Researcher: How does a binder grip a site made mostly of loops, where backbone and small polar side chains lie beside a phenylalanine and a methionine? That is the problem this SCP domain-containing protein from Dothideomycetes poses for a nanobody.

The target sequence: MATITITQEEFDALKANNDARAQKGLSQFYWDQDLARDAQNYANELASRNVLSHSSGTGQGENLFWGGGDRTLSEAVDAWLAEERDYHNEAIGEGNFMQYGHYTQCMWKSTVRMAVAKATASNGSTYIVGRYTPQGNWTGQRPY

The starting nanobody: EVQLVESGGGLVQAGGSLRLSCVASGIDLEGYMNAWYRQPPGNERDWVATIDGDVTLYADSVKGRFTVSRDNAKNTLYLQMNSLEPEDTATYYCWDFQGDIWGQGTLVTVSS

Backbone model:
């Protein structure tokens, strides 16, 4: 049985998401090292290609973030959670999903595990990938 | 190059029908959420319909009149519009979740 240690930056990102979940009466997320590995691998790929595009076939929920310069994992989580202001109880896929879809994954009731990872592109910008299991954001359903 | 191209718009009388097409290249539509939006003259872009696998969702204003469908072999998204009303006049856009890209739009004008 391996003991998993996460960095302060990783803990801060997890805490930001869990604080928001607690405010809605949702169970907290737990960090998952397999998700962290998968998120890091995909962040590296995005950074090497300098593109922001969702992965396919993973069976995991996914949030993406790009920012110029050095960005923190908490900045990405905070940006995803800030989409709450655009969420008005839509079923996934109704209305402007692109404006609320990161928030709804962060707040998905049946999701229990997450990880967030980042990579720096050659131009100094930061790509950040969040991974979630069980996957949320099922079209036609609601996060809570 | 990833591209979505809408077609099928035009002038139609109220009560008439049109079918819009959105052909994707450089990306596969199958397995992902796709949607139709429309922008009436002088107004913001409004959501019309979403398809993801077997799930379809519709804005209240078009429910029962419009049908979204997808032909995965042709990599094409469709919007069948029946019982058109002047309020349906807009530029119609398709959108793909995976690439987060839009087409250039196709104009539908419904005359009374």

Modeller: Such a surface offers both hydrogen bonds and nonpolar contact. All structures and binding effects here are computed, not measured, and may be mistaken. Numbering runs sequentially along each chain, without an antibody scheme.

Researcher: The first step is V55A, in CDR2, where the binder's Val55 rests against target Thr139. What happens?

Modeller: Predicted affinity decreases, so the starting design remains the parent sequence, the best so far and the basis for the next mutation. Alanine hardly reaches Thr139, which suggests that valine's extra methyl groups supply useful contact.

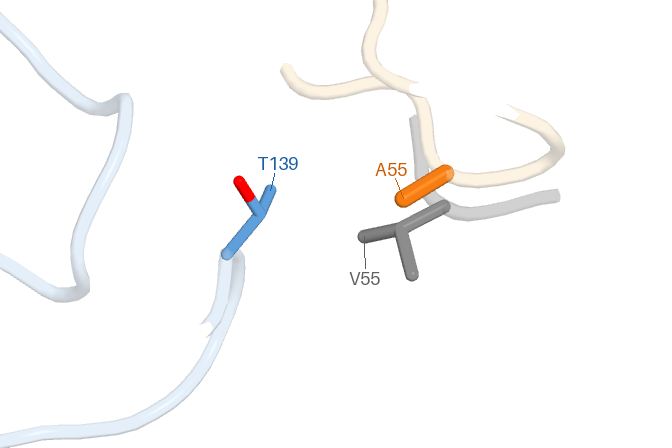
V55A beside target Thr139, with the old side chain gray, the new one orange and the target blue. Each close-up shows one of several predicted models, with close polar atoms joined by dashes; the text goes by what most predictions agree on, which may be fewer bonds.

Researcher: Binder Leu57, also in CDR2, lies against target Gly93 and Glu94. What does L57N do?

Modeller: It brings a large predicted loss. No reliable bound arrangement emerges, so I can only infer that a polar amide is a poor substitute for leucine's nonpolar surface.

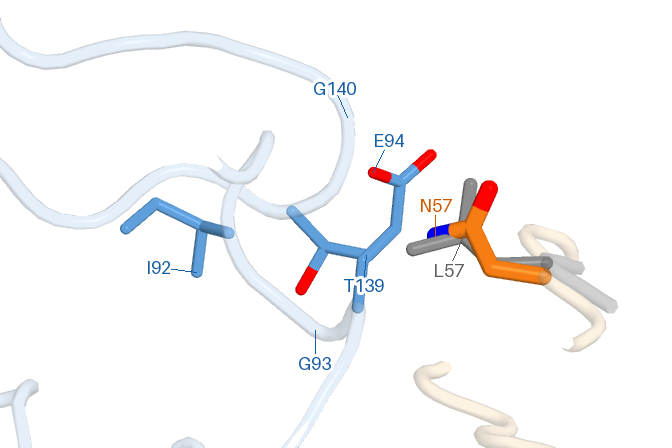
L57N with target Gly93, Glu94 and Thr139.

Researcher: And L57W, replacing that leucine with a big aromatic ring system?

Modeller: Predicted affinity decreases sharply, and the binder's placement is again uncertain. Tryptophan is hydrophobic, but may be too bulky for the space.

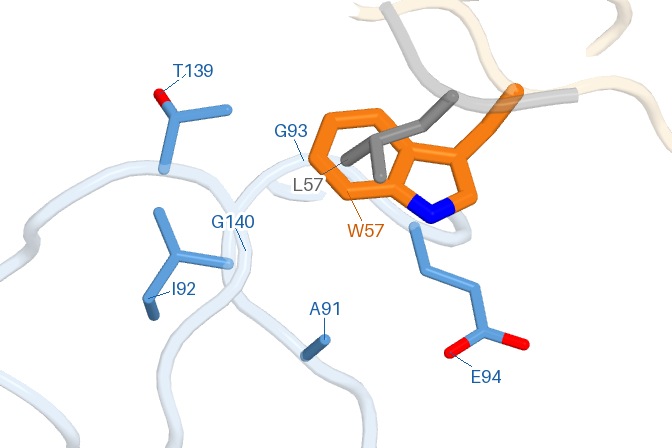
L57W with target Ala91 to Glu94, Thr139 and Gly140.

Researcher: What about L57G, which removes the side chain?

Modeller: That too is a large predicted loss, without a dependable structure. Glycine presumably gives up the packing and loosens the backbone. Leu57 stays.

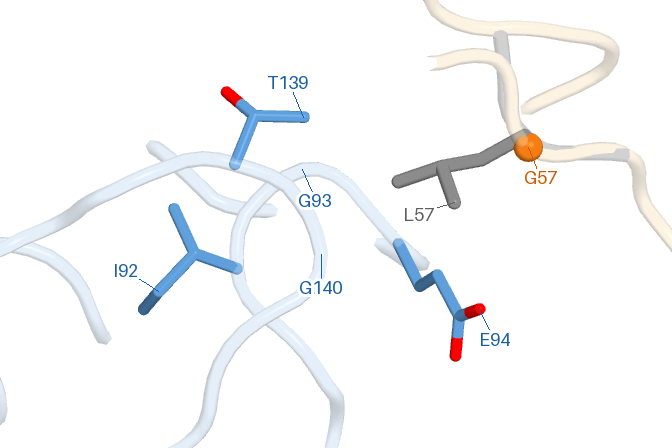
L57G with target Gly93, Glu94 and Thr139.

Researcher: In CDR1, Tyr32 touches target Ser56 and hydrogen-bonds to it. How does Y32R fare?

Modeller: Predicted affinity is essentially unchanged, and the mutation is not kept. Arginine finds no lasting contact, while target Met98 gains contact with binder Phe97 and loses it with binder Trp102. The tyrosine's hydrogen bond appears to be worth little.

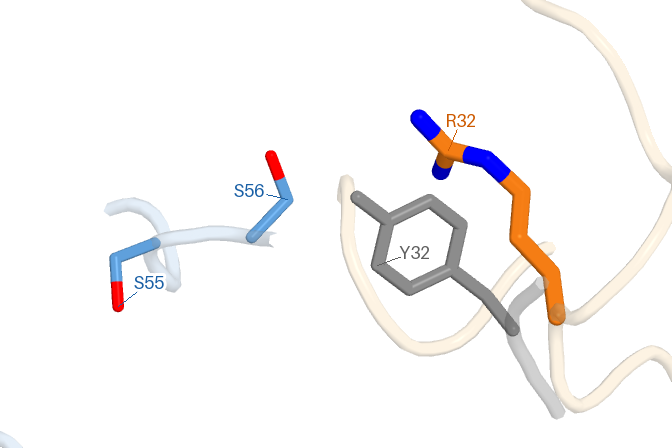
Y32R near target Ser55 and Ser56.

Researcher: Y32L swaps the same tyrosine for an aliphatic side chain. What follows?

Modeller: A predicted gain, and this becomes the parent sequence. Leu32 only grazes target Ser56, and binder Leu57 now reaches target Thr139. Position 32 may prefer a nonpolar residue, though its own contacts do not explain the gain.

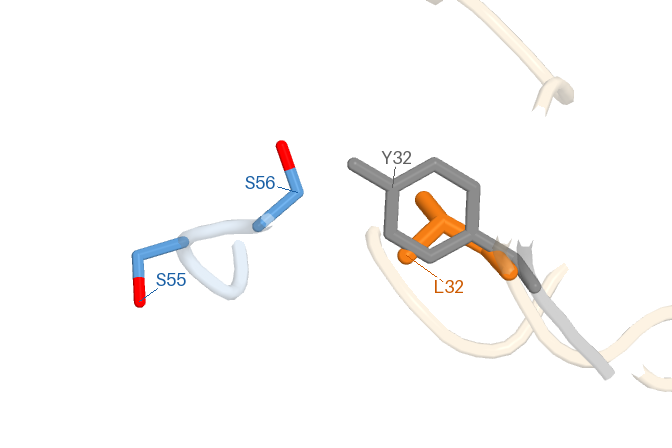
Y32L near target Ser55 and Ser56.

Researcher: Asp52 in CDR2 sits against target Thr139 and hydrogen-bonds to it. What comes of lengthening it with D52E?

Modeller: Predicted affinity decreases greatly, so aspartate stays. Glutamate keeps those interactions, but binder Tyr37 and Trp102 lose contact with target Met98. Accommodating the extra methylene may shift the binder away from that methionine.

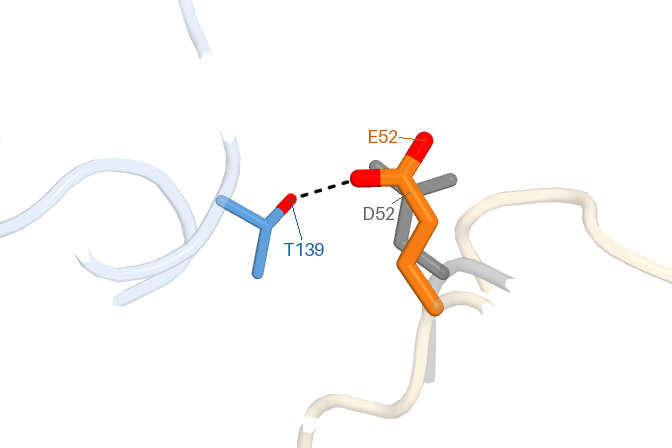
D52E beside target Thr139.

Researcher: In this parent sequence, Leu57 touches target Gly93, Thr139 and Gly140. How does L57V compare?

Modeller: It gives a large predicted loss and is dropped. Valine touches target Gly93, Glu94 and Thr139, but binder Tyr37 and Trp102 again part from target Met98. Leucine's particular length and shape probably help seat the wider interface.

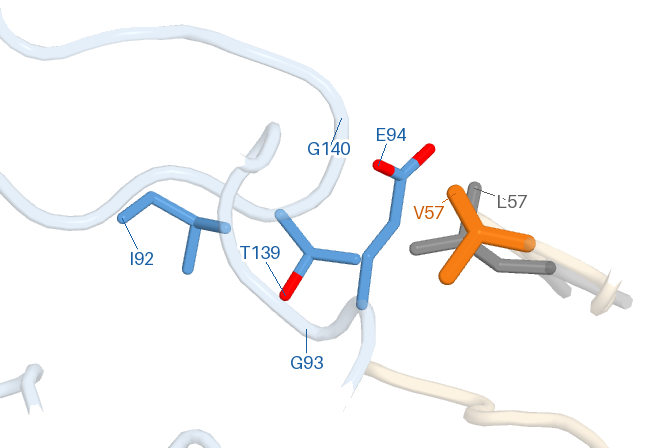
L57V with target Gly93, Glu94, Thr139 and Gly140.

Researcher: L32F puts a ring where binder Leu32 just brushes target Ser56. What is the result?

Modeller: Predicted affinity holds about level, so the parent sequence keeps leucine. Phenylalanine lies against target Ser55 and Ser56, while binder Trp47 loses its packing against target Gly93. These changes may offset each other.

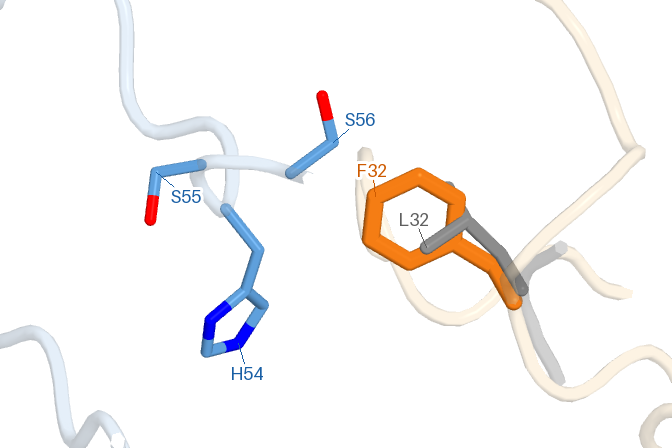
L32F near target His54, Ser55 and Ser56.

Researcher: With Leu32 in place, what does L57G do, removing the side chain that meets target Gly93, Thr139 and Gly140?

Modeller: The predicted loss is large here as well, and the complex cannot be modelled with confidence. The binder seems to depend on Leu57 in either background, and it is retained.

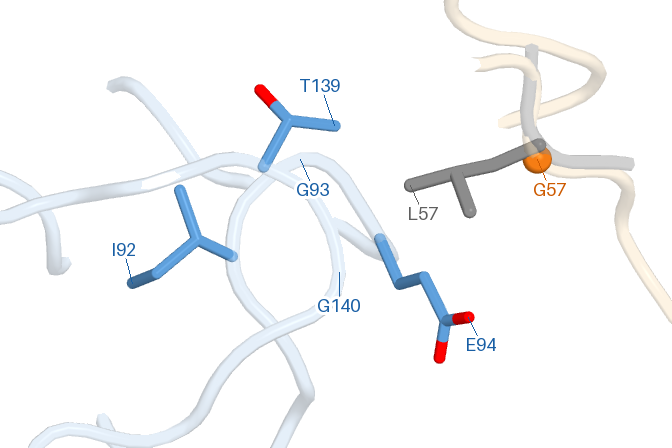
L57G with target Gly93, Thr139 and Gly140.

Researcher: In CDR3, Asp100 makes only glancing contact with target Met98. What about D100M?

Modeller: Predicted affinity decreases steeply, and the mutation is discarded. Methionine does reach target Leu52 and His54, so the contacts do not account for the loss. Aspartate might support the conformation of CDR3.

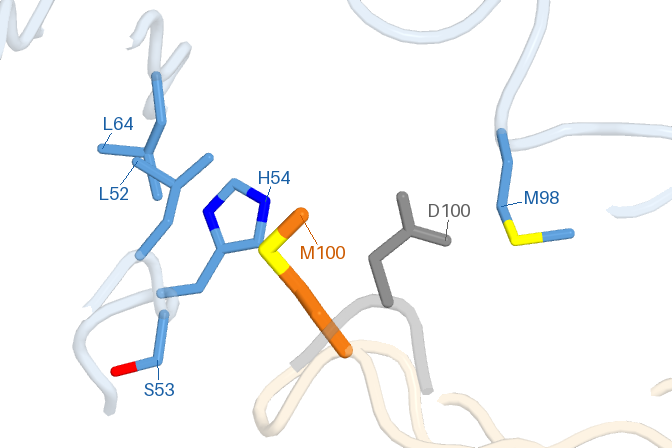
D100M with target Leu52, His54 and Met98.

Researcher: Thr50 in CDR2 sits against target Gly93 and hydrogen-bonds to its backbone. How does T50Y turn out?

Modeller: As a large predicted loss, so threonine remains. There is no trustworthy bound structure, but tyrosine is probably too large to fit where the short threonine approaches the target backbone.

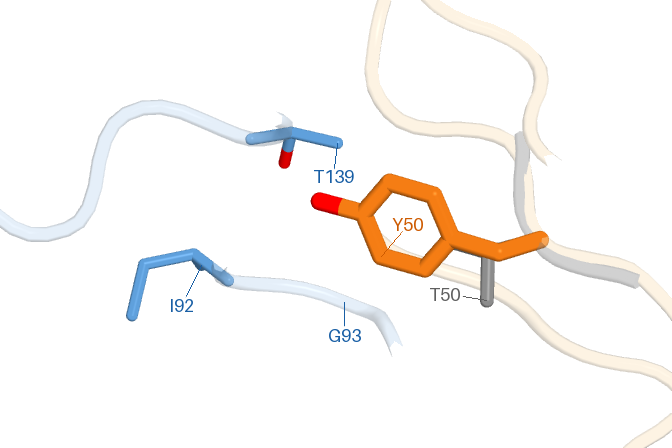
T50Y laid onto the earlier design's pose, with target Ile92, Gly93 and Thr139.

Researcher: The binder's Phe97, in CDR3, contacts target His54 and the target's own Phe97. What does F97R do?

Modeller: Predicted affinity increases, making Y32L/F97R the parent sequence. Arginine lies against the same target residues, although binder Trp47 loses its packing against target Gly93. Its flat, positive guanidinium group may interact favorably with the aromatic rings, but that is an inference.

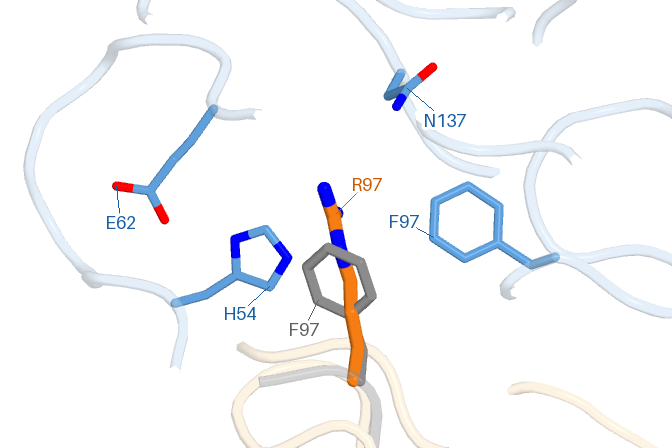
Binder F97R with target His54, Glu62, Phe97 and Asn137.

Researcher: Binder Leu32 still only skims target Ser56. What does L32F give alongside Arg97?

Modeller: This time a predicted gain, and Phe32 joins the parent sequence. The ring settles against Ser56, plausibly offering more nonpolar contact than leucine. Since the same mutation is neutral with binder Phe97, its value seems to depend on the residue at 97.

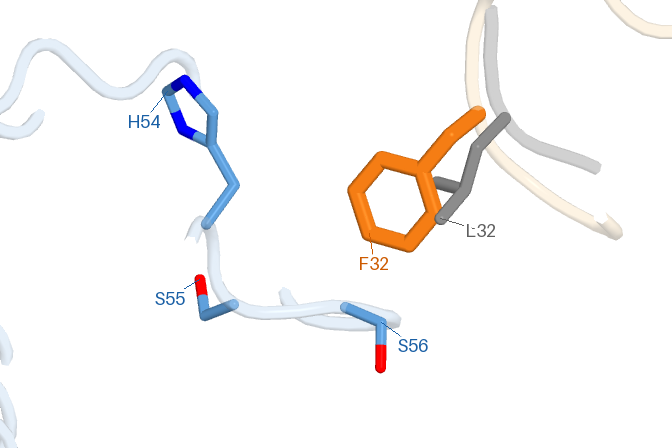
L32F with target His54, Ser55 and Ser56.

Researcher: Gln98 in CDR3 hydrogen-bonds through its backbone to target Ser53 and the backbone of target His54. It also rests on His54, and its side chain bonds to that residue's backbone. What happens with Q98N?

Modeller: Predicted affinity decreases, so glutamine stays. Of those interactions, asparagine keeps only the backbone-to-backbone bond, although binder Phe32 gains contact with His54. The shorter amide probably cannot span the gap.

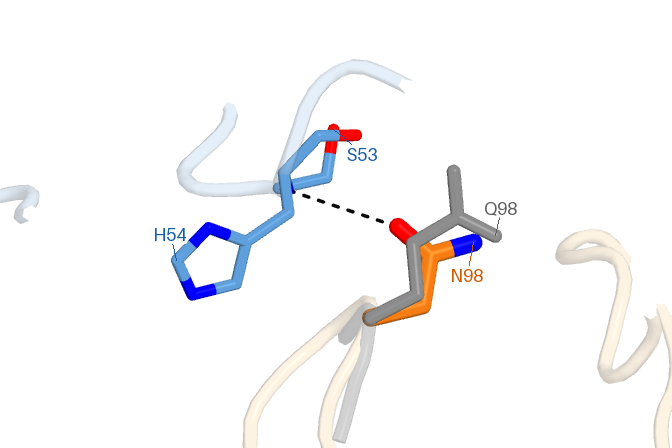
Q98N beside target Ser53 and His54.

Researcher: D100E keeps the charge of binder Asp100, which scarcely meets target Met98. How does this step go?

Modeller: It is a predicted loss and is not kept, even though glutamate forms a hydrogen bond to target His54. As with methionine, the contacts leave this unexplained. Charge alone seems insufficient, and aspartate's short shape may matter.

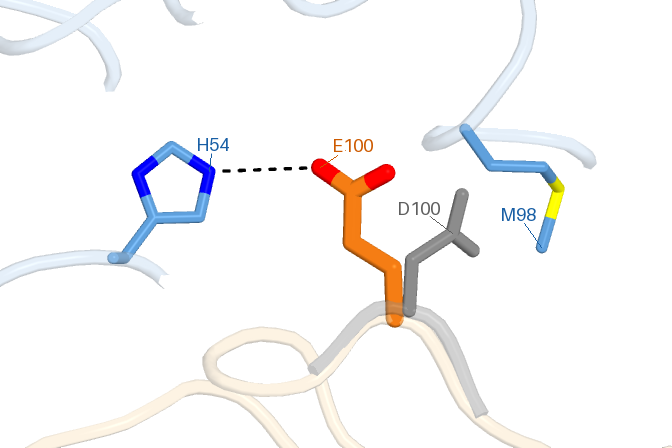
D100E with target His54 and Met98.

Researcher: Met33 in CDR1 lies against target Gly93 and Phe97. What is the effect of M33Y?

Modeller: Predicted affinity decreases sharply, so methionine stays. Tyrosine keeps those contacts and adds a hydrogen bond to the Gly93 backbone, and binder Trp47 regains its packing there. However, binder Gln98 loses its side-chain bond to the backbone of target His54. The rigid ring may disturb a fit that flexible methionine allows.

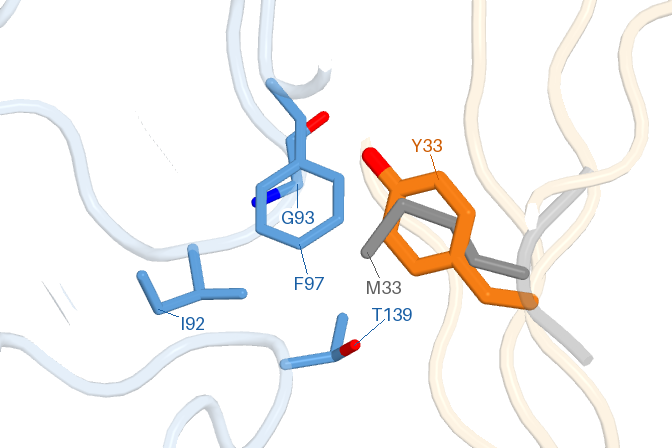
M33Y with target Ile92, Gly93, Phe97 and Thr139.

Researcher: Which design is best overall?

Modeller: Y32F/F97R, which shows a large predicted gain over the start and a confidently modelled interface.

Its sequence: EVQLVESGGGLVQAGGSLRLSCVASGIDLEGFMNAWYRQPPGNERDWVATIDGDVTLYADSVKGRFTVSRDNAKNTLYLQMNSLEPEDTATYYCWDRQGDIWGQGTLVTVSS

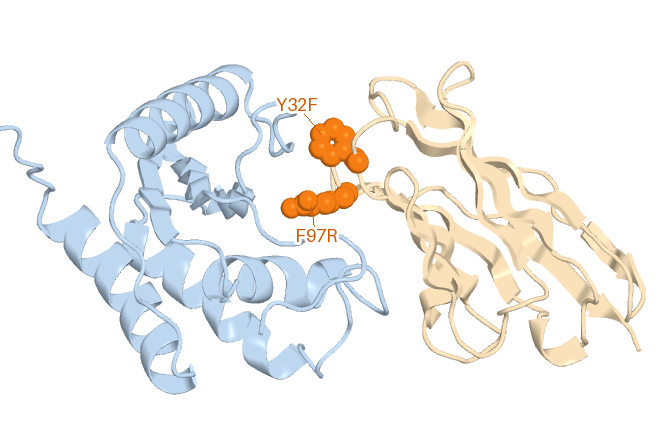
The whole final complex, with the target pale blue, the binder pale orange and the Y32F/F97R side chains as orange spheres.

Researcher: So what does this target want from a binder?

Modeller: The predictions favor a close fit to the target's loop backbone, with binder Trp47 and Thr50 hydrogen-bonding to target Gly93, and binder Tyr37 to target Gly95. Flexible Met33 and Leu57 of the binder cover Gly93, while its short, acidic Asp52 and branched Val55 hold target Thr139. The binder's aromatic Tyr37, Trp95 and Trp102 meet target Met98, though these and Trp47 go untested by mutation.

Around target His54 and Ser56, the predictions favor a binder with arginine at 97, a nonpolar residue at 32, preferably phenylalanine once that arginine is present, glutamine's reach at 98 and aspartate at 100. They disfavor tyrosine at 33 or 50, shortening 55 or 98, lengthening 52 or 100, and making 57 smaller, bulkier or polar. Avoid judging a mutation by its new contacts alone, since an added hydrogen bond here can accompany a predicted loss.